# Changing an antibody Fv against a Bacillales lipoyl-binding protein

The starting design was an antibody Fv directed at a lipoyl-binding domain-containing protein from Bacillales. The target sequence may represent just one domain of that protein.

Target: MKVRYEIISPYHGVITRVLSSPYSYIYEGESVCLIKTENALVEIKADLSGSIESLYVKQGEVVAPGKVLATIEEDFLSVNAGSD

Starting design: VH: QVQLVQSGAEVKKPGSSVKVSCKASGGSFRYSLIGWVRQAPGQGLEWVGSVFVIYGVTNYARKFQGRVTITADKSSNIAYMELTSLRFEDTAVYYCARRLLFTEDDEPTGQRSNKVVWGQGTTVTVSS VL: QSALTQPPSASGSPGQSVTISCTGTYNDVRNFDYLSWYQQHAGKVPKLMIFEVSNRPSGVPDRFSGSKSGNTASLTVSGLQAEDEADYYCSSRDLNTSYVVFGGGTKLTVL

Here is the predicted structure of the unmutated complex.
């Protein structure tokens, strides 16, 4: 069973760097991208480990809260703390 | 089965506060965007605010800034919306809605499924 | 205050197509890249029908479609059925303020 996780921006801002690539493996805590908000430069980090399936943003793009930045595919139930 | 169950109807006086709860079941609560939307009688939908449960980050509509607090309790899987200094125009049905960020399927690479589940609504009546 | 304008009503006969518009008051067409449509039957909770302009969630019939042109998004309901009678709301996120906005709603009547 494959699980997909959407990494979303909680912030309004501009993507200043994209630090990950499609189809690469990313570990929990590693940075996906940098966002320049009104007051700060913030890192968006992966919340779980897995393969990046898709990347939906590029440098210079304006994003709002809720924008999907990337999807991570993990081949496992171990990330599912809640029961389905 | 993903569900949101909200607390019961409330009758409040002007100037008081209300705190509405939204209990989530199914899917991992941590991986949720919880939004609050209200609907006054005979009116359209109006966004109140949201919380990104993973980050604890909130966003509030400008008209509610300073009067609303949205929280999420990961240990109980309950989100809350508290609205203070109630006015007659705050009379509405208040909905919570959950966008699930975590899905299980065998779908092709790059395809997204946006699942949004709504609570049943909580009627808040402000009257003297 | 709503930045999205919808007609207050629309109607059609069974089997026909009806298009509901959602027009922004801003000139930045990127505000509609995040546009969603919600259906609400009388006395019921809203249901997401379209997200990101034209994508249908699982379980939404393919007779519901979305599009945009300029600062106007459109929801088209083809093969109109009696159960399509409902209120329809567009929604988007303003990229300048980050606030979510809803259109005023369109009451769709099936004649």
């Amino acid at each position: 069973m494959k699980v997909r996780y959407e990494i979303i921006s909680p912030y309004h801002g501009v993507i200043t760097r994209v630090l990950s690539s499609p189809y690469s493996y990313i570990y929990e805590g590693e940075s996906v991208c940098l966002i320049k908000t009104e007051n700060a430069l913030v890192e968006i980090k992966a919340d779980l480990s897995g393969s990046i399936e898709s990347l939906y943003v590029k440098q210079g793009e304006v994003v709002a809260p809720g924008k999907v930045l990337a999807t991570i595919e993990e081949d496992f139930l171990s990330v599912n703390a809640g029961s389905d | 089965q993903v569900q949101l169950v909200q607390s019961g109807a409330e009758v409040k006086k002007p100037g008081s506060s209300v705190k509405v709860s939204c209990k989530a079941s199914g899917g991992s609560f941590r991986y949720s965007l919880i939004g609050w939307v209200r609907q006054a009688p005979g009116q359209g939908l109006e966004w109140v605010g949201s919380v990104f449960v993973i980050y604890g980050v909130t966003n509030y509509a400008r008209k509610f800034q300073g009067r609303v607090t949205i929280t999420a309790d990961k240990s109980s899987n309950i989100a809350y919306m508290e609205l203070t200094s109630l006015r007659f125009e705050d009379t509405a049905v208040y909905y919570c809605a959950r966008r699930l960020l975590f899905t299980e399927d065998d779908e092709p690479t790059g395809q997204r499924s946006n699942k949004v589940v709504w609570g049943q609504g909580t009627t808040v009546t402000v009257s003297s | 205050q709503s930045a999205l304008t919808q007609p207050p009503s629309a109607s059609g006969s069974p089997g026909q197509s009806v298009t509901i518009s959602c027009t922004g008051t801003y000139n930045d067409v990127r505000n509609f890249d995040y546009l969603s449509w919600y259906q609400q039957h009388a006395g019921k909770v809203p249901k997401l029908m379209i997200f990101e302009v034209s994508n249908r969630p699982s379980g939404v019939p393919d007779r519901f479609s979305g599009s945009k042109s300029g600062n106007t998004a459109s929801l088209t309901v083809s093969g109109l059925q009696a159960e399509d009678e409902a209120d329809y709301y567009c929604s988007s996120r303003d990229l300048n303020t980050s606030y979510v906005v809803f259109g005023g709603g369109t009451k769709l009547t099936v004649l």

All structures and binding outcomes here were predicted by computer, and none was measured. Binder residues carry H: or L: for the heavy or light chain, numbered sequentially along each chain, and residues without a prefix belong to the target.

In the starting model, CDR-H3 lay along the target's N-terminal strand, making backbone hydrogen bonds to Lys2, Arg4 and Glu6. H:Arg99 and H:Arg112 both formed salt bridges with Glu6. CDR-H2 covered the patch around Ile8 and Pro10, while the light chain met His12 and the stretch from Val62 to Lys67. Each design was compared with the parent sequence, meaning the best one up to that point.

## Design 1: H:Tyr55

With proline in place of H:Tyr55 in CDR-H2, the modelled interface deteriorated. Proline still touched Pro10, as the tyrosine had, but neighboring H:Ile54 lost Asp47 and H:Tyr31 moved from Leu48 to Asp47. A backbone hydrogen bond from H:Glu107 to Arg4 also disappeared. Proline is short and constrains the backbone, so it may have fitted this loop less well.

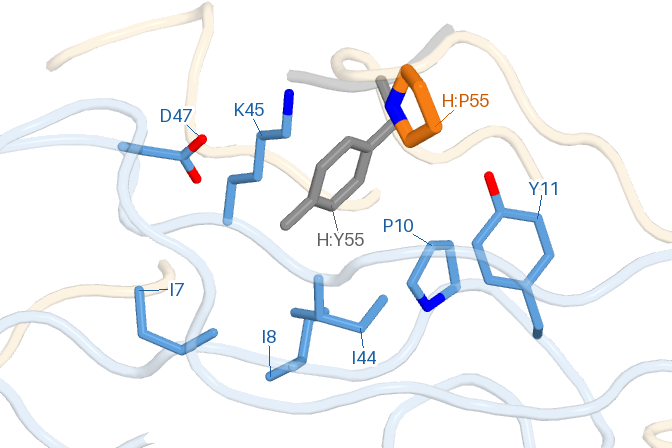
Proline in place of H:Tyr55 near target Ile8, Pro10 and Tyr11, with the old side chain gray, the new one orange and target residues blue. These views use one predicted model apiece and draw its polar contacts as dashes; the text goes by what most predictions agree on, which may be fewer bonds.

## Design 2: H:Leu101

Phenylalanine in place of H:Leu101 in CDR-H3 was predicted to weaken binding. Leucine had nestled against Tyr5 and Ile8 while its backbone bonded to Glu6. Phenylalanine kept that bond and the Ile8 contact but lost Tyr5. Both side chains are hydrophobic, which suggests that the flat ring was a poorer shape for the space.

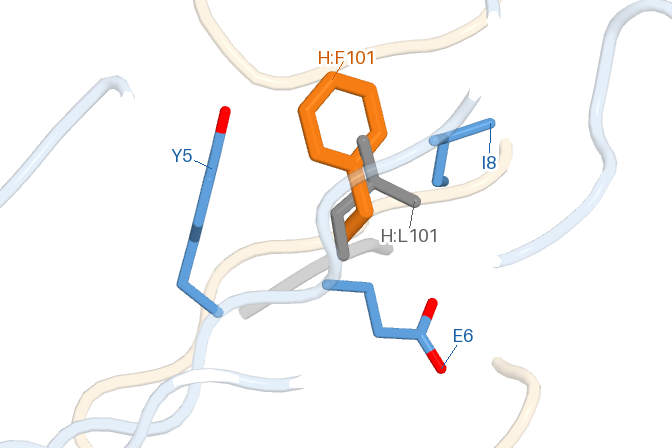
Phenylalanine in place of H:Leu101, beside target Tyr5, Glu6 and Ile8.

## Design 3: H:Tyr55

Methionine in place of H:Tyr55 came out behind in the prediction. It reached Ile8 instead of Pro10, and the pose shifted, with H:Phe52 losing Pro10 and Pro65. H:Arg112 gained a salt bridge to Glu73 but also approached the like-charged Arg4. A flexible chain apparently could not replace the broad ring that had rested on Pro10.

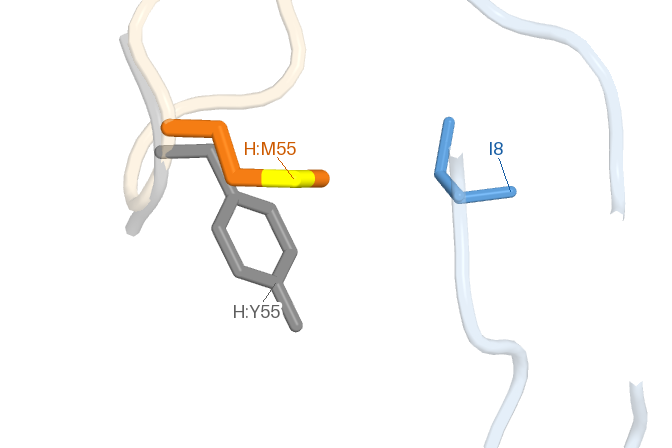
Methionine in place of H:Tyr55 near target Ile8, with the old binder laid onto the new pose.

## Design 4: H:Tyr55

Glutamate in place of H:Tyr55 was predicted to destabilize the complex severely. The variant could not be placed reliably on the target, so its contacts are unknown. A carboxylate would plausibly be a poor cover for nonpolar Pro10, since burying a charge means stripping away its water.

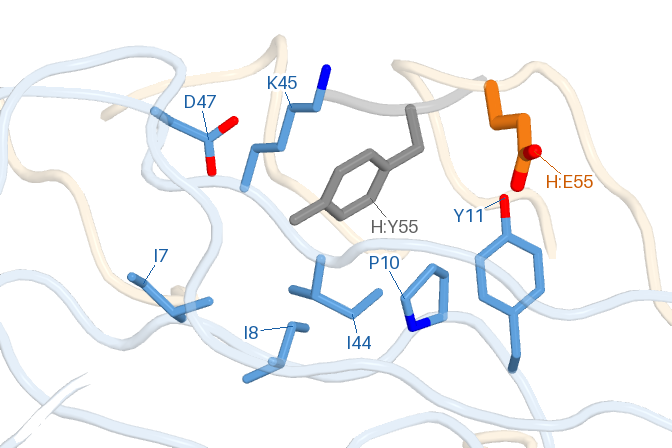
Glutamate in place of H:Tyr55, laid onto the earlier design's pose near target Ile8, Pro10 and Asp47.

## Design 5: L:Val29

Proline in place of L:Val29 in CDR-L1 left predicted binding essentially unchanged. Neither residue made a consistent contact with the target, which probably explains the tolerance. Elsewhere, H:Tyr31 gained a hydrogen bond to the Asp47 backbone and H:Glu104 reached Phe76, without evident benefit. The change was not kept.

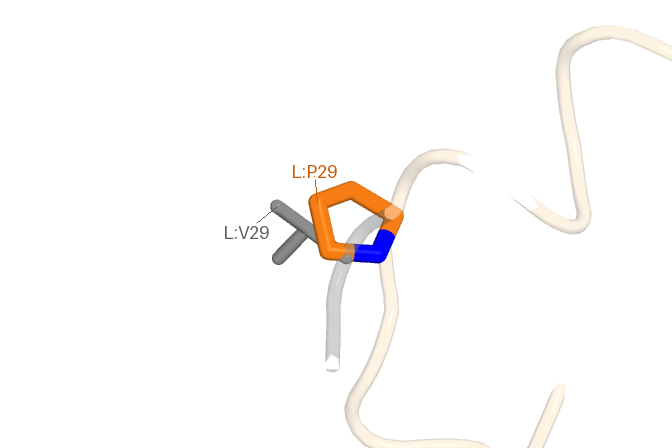
Proline in place of L:Val29, with no target residue close enough to draw.

## Design 6: H:Arg99 and L:Ser98

This design combined aspartate in place of H:Arg99 in CDR-H3 with leucine in place of L:Ser98 in CDR-L3, and it fell far behind in the prediction. No trustworthy binding arrangement emerged. The arginine had paired with Glu6 and hydrogen-bonded to the Gly66 backbone, while the serine had touched Pro65. Aspartate could repel Glu6, and leucine could crowd Pro65, but their effects cannot be separated.

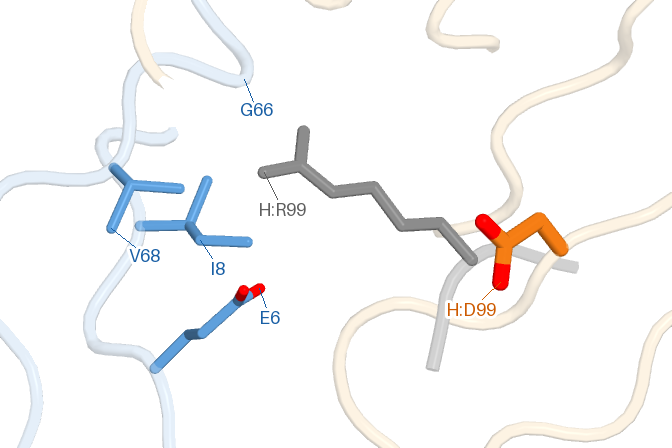
Aspartate in place of H:Arg99, with target Glu6, Ile8, Gly66 and Val68.

## Design 7: H:Phe52

Glycine in place of H:Phe52 in CDR-H2 was predicted to diminish binding sharply. The ring had bridged Ile8 and Pro10 on one segment of the target and Pro65 and Gly66 on another. Without it, the position of the Fv became uncertain. Glycine probably left a cavity at this hydrophobic junction and may also have loosened the loop.

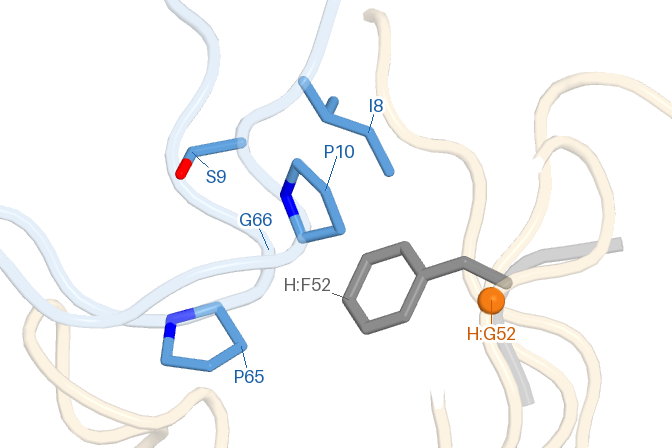
Glycine in place of H:Phe52, laid onto the earlier design's pose by target Ile8, Pro10, Pro65 and Gly66.

## Design 8: H:Ile54

Arginine in place of H:Ile54 in CDR-H2 made the modelled interface deteriorate badly. Isoleucine had leaned against Asp47, so a positive charge might seem attractive there, yet the variant had no dependable pose. The site may need a compact, uncharged side chain more than it needs a partner for the aspartate.

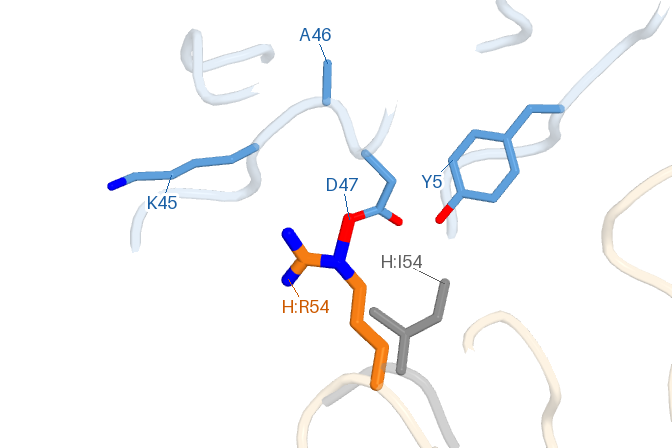
Arginine in place of H:Ile54, near target Tyr5, Lys45, Ala46 and Asp47.

## Design 9: H:Thr103

Glutamine in place of H:Thr103 in CDR-H3 was predicted to strengthen binding. Both residues made the same backbone hydrogen bond with Arg4. Meanwhile H:Tyr31 lost Leu48, H:Leu101 lost Tyr5 and H:Phe102 lost Val3, so the contacts do not explain the gain. This design became the parent sequence.

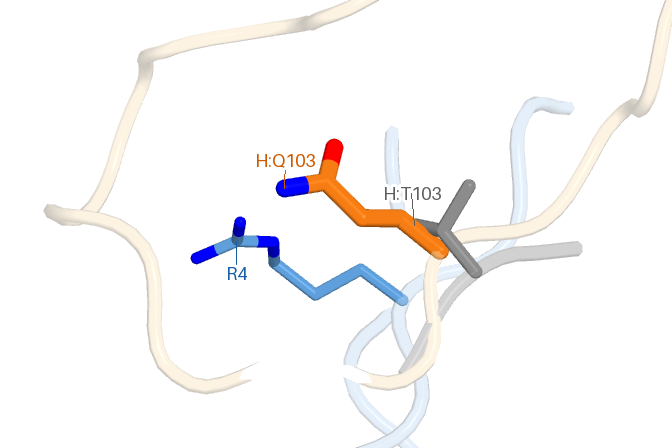
Glutamine in place of H:Thr103, beside target Arg4.

## Design 10: H:Ile54 and H:Arg99

Glutamate in place of H:Ile54, together with leucine in place of H:Arg99, was predicted to weaken binding greatly. The Fv adopted a different pose. Glutamate sat close to Asp47, putting like charges together where isoleucine had been. Leucine made no lasting contact, giving up the Glu6 salt bridge and the Gly66 hydrogen bond. Either change could have been costly, and the parent sequence stayed.

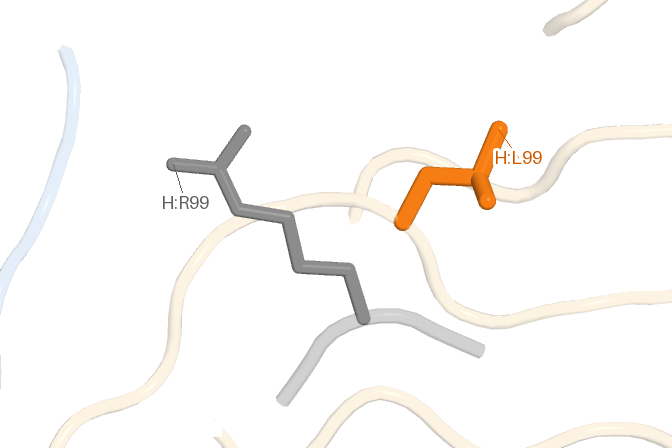
Leucine in place of H:Arg99, with the old binder laid onto the new pose and no target residue close enough to draw.

## Design 11: H:Phe102

With tyrosine in place of H:Phe102 in CDR-H3, the prediction came out about level. Each ring lay against Tyr5, and the added hydroxyl found no steady partner. The shared aromatic ring seems to have been sufficient, and phenylalanine was retained.

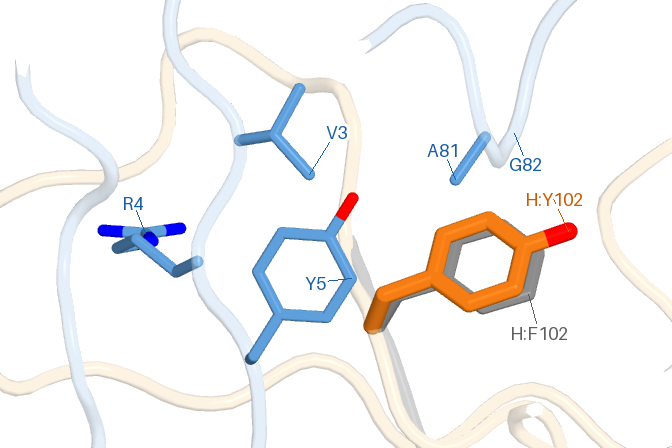
Tyrosine in place of H:Phe102, near target Val3, Arg4 and Tyr5.

## Design 12: H:Asp105 and H:Thr109

Asparagine in place of H:Asp105 and serine in place of H:Thr109, both in CDR-H3, were together predicted to diminish binding. The aspartate had only grazed Lys2 and Arg4, whereas asparagine made a backbone hydrogen bond with Lys2. The threonine had rested on Glu53, but serine merely brushed Glu53 and Arg4. Losing a negative charge near basic residues, or losing threonine's methyl group, may have outweighed the new bond. Neither change was kept.

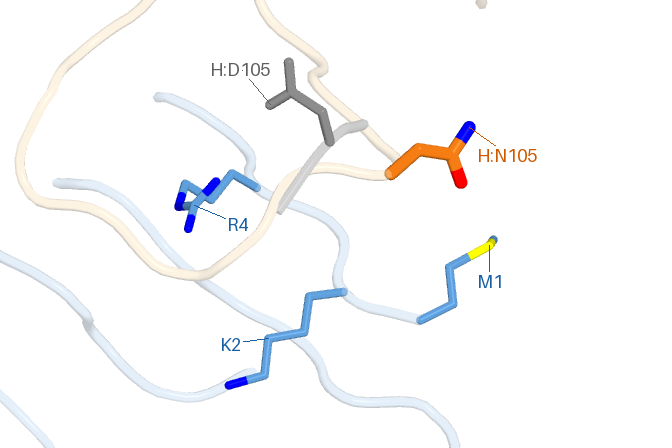
Asparagine in place of H:Asp105, near target Met1, Lys2 and Arg4.

## Design 13: L:Phe32 and L:Arg93

Tyrosine in place of L:Phe32 in CDR-L1 and tyrosine in place of L:Arg93 in CDR-L3 were jointly predicted to boost binding. L:Tyr32 reached Val62, where phenylalanine had made no stable contact. L:Tyr93 kept the arginine's contacts with Ala64 and Pro65, though not its hydrogen bond to the Pro65 backbone. L:Leu95 also exchanged its hydrogen bond to His12 for a packing contact.

Aromatic cover may suit this largely nonpolar stretch, but neither tyrosine was tested alone. Both entered the parent sequence alongside H:Gln103.

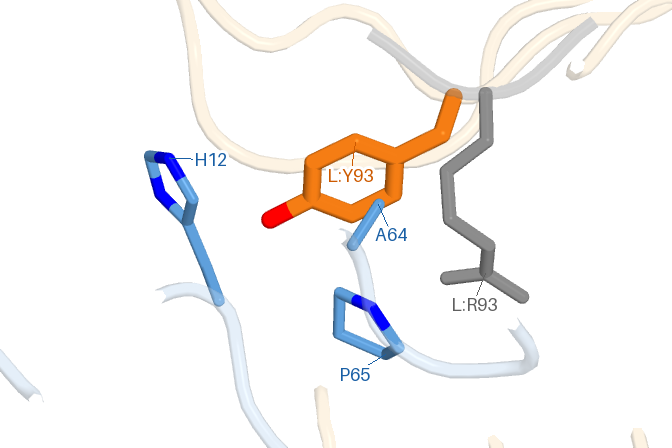
Tyrosine in place of L:Arg93, beside target His12, Ala64 and Pro65.

## Design 14: H:Thr58

With alanine in place of H:Thr58 in CDR-H2, the modelled interface improved. Neither residue engaged the target consistently. Elsewhere, the H:Gln111 backbone gained a hydrogen bond to Arg4 and H:Arg112 settled against Tyr56 and Val68, while contacts with Val3, Tyr5 and Val62 were lost. The effect was presumably indirect, perhaps through loop positioning. Alanine was carried into the parent sequence.

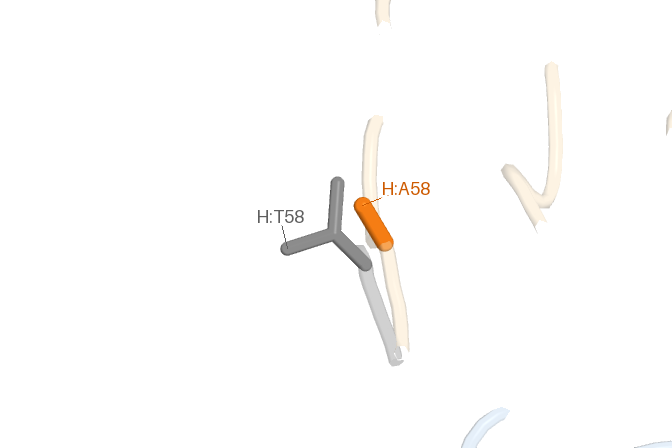
Alanine in place of H:Thr58, with no target residue close enough to draw.

## Design 15: H:Tyr31

Glycine in place of H:Tyr31 in CDR-H1 was predicted to destabilize the complex. The tyrosine had lain against Tyr5, and glycine offered no side chain to replace it. H:Ile54 and H:Leu101 picked up Tyr5 and H:Leu33 reached Ile8, but H:Arg112 lost Val68 and L:Tyr93 lost a hydrogen bond to His12. The neighbors seemingly compensated only in part, and the change was dropped.

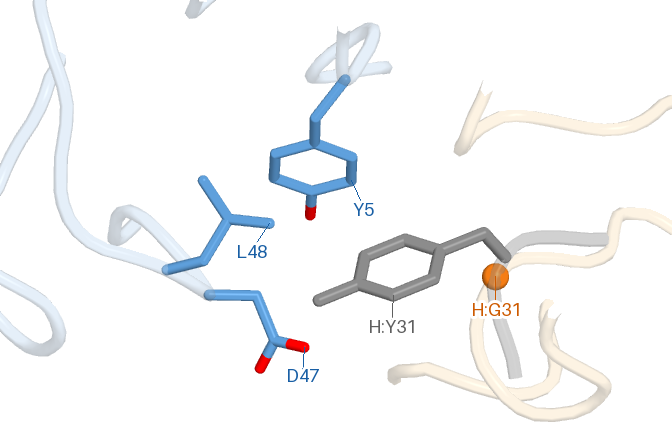
Glycine in place of H:Tyr31, near target Tyr5, Asp47 and Leu48.

## Design 16: H:Tyr55 and L:Tyr34

Phenylalanine in place of H:Tyr55, combined with alanine in place of L:Tyr34 in CDR-L1, came out far behind in the prediction. Phenylalanine still covered Pro10 but lacked the hydrogen bond to the Ile8 backbone that tyrosine made in this parent. L:Tyr34 had bonded to the backbone of Val62 and Ala64 and lain against Val63, Ala64 and Lys67, all of which alanine gave up. The light-chain loss looks more extensive, but the pair does not reveal each change's share. Neither was kept.

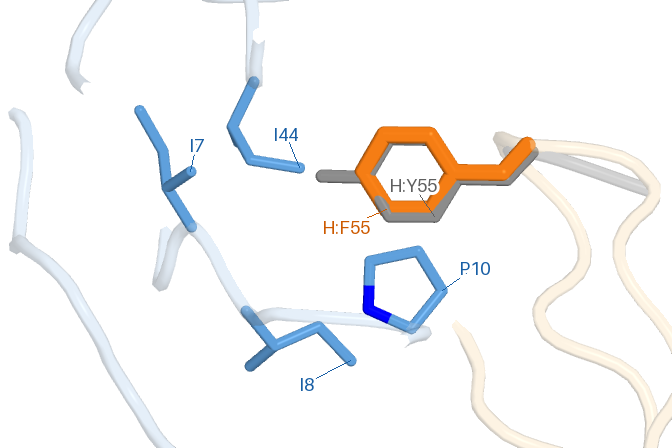
Phenylalanine in place of H:Tyr55, near target Ile7, Ile8, Pro10 and Ile44.

## The final design

Design 14 was the best overall, carrying H:Ala58, H:Gln103, L:Tyr32 and L:Tyr93. It came out far ahead of the start in the prediction, with a confidently modelled interface.

Final sequence: VH: QVQLVQSGAEVKKPGSSVKVSCKASGGSFRYSLIGWVRQAPGQGLEWVGSVFVIYGVANYARKFQGRVTITADKSSNIAYMELTSLRFEDTAVYYCARRLLFQEDDEPTGQRSNKVVWGQGTTVTVSS VL: QSALTQPPSASGSPGQSVTISCTGTYNDVRNYDYLSWYQQHAGKVPKLMIFEVSNRPSGVPDRFSGSKSGNTASLTVSGLQAEDEADYYCSSYDLNTSYVVFGGGTKLTVL

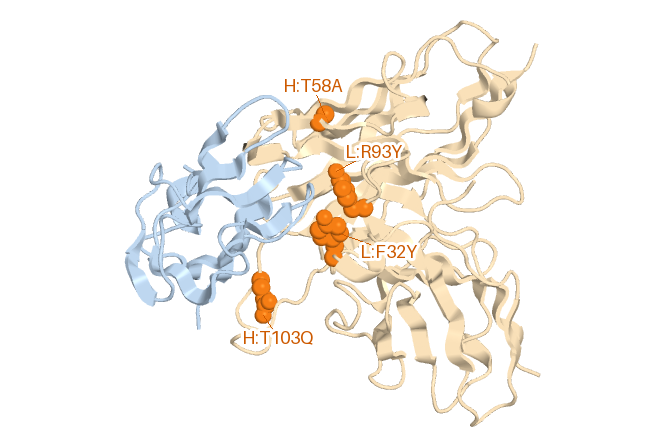
The whole final complex, with the target pale blue, the binder pale orange and side chains that differ from the start as orange spheres.

## What this target wants from a binder

The predictions favor aromatic cover over the target's Ile8, Pro10 and Pro65 patch, supplied by H:Phe52 and H:Tyr55, with compact, uncharged H:Ile54 alongside. At the N-terminal strand, they favor backbone pairing with Arg4 and Glu6, leucine over phenylalanine at H:101, and glutamine over threonine at H:103. Tyr5 was met by the rings of H:Tyr31 and H:Phe102, the latter replaceable by tyrosine.

Glu6 appears to want a positive partner, provided by H:Arg99 and H:Arg112, although H:Arg99 was only changed in combinations and H:Arg112 not at all. Across His12 and Val62 to Lys67, the models favor tyrosines at L:32, L:34 and L:93, again on evidence from paired changes. Alanine at H:58 was preferred despite making no direct contact.

The predictions argue against reducing contact rings to glycine, putting charges at H:54 or H:55, and using proline or methionine at H:55. They also caution against giving up H:Arg99 or L:Tyr34.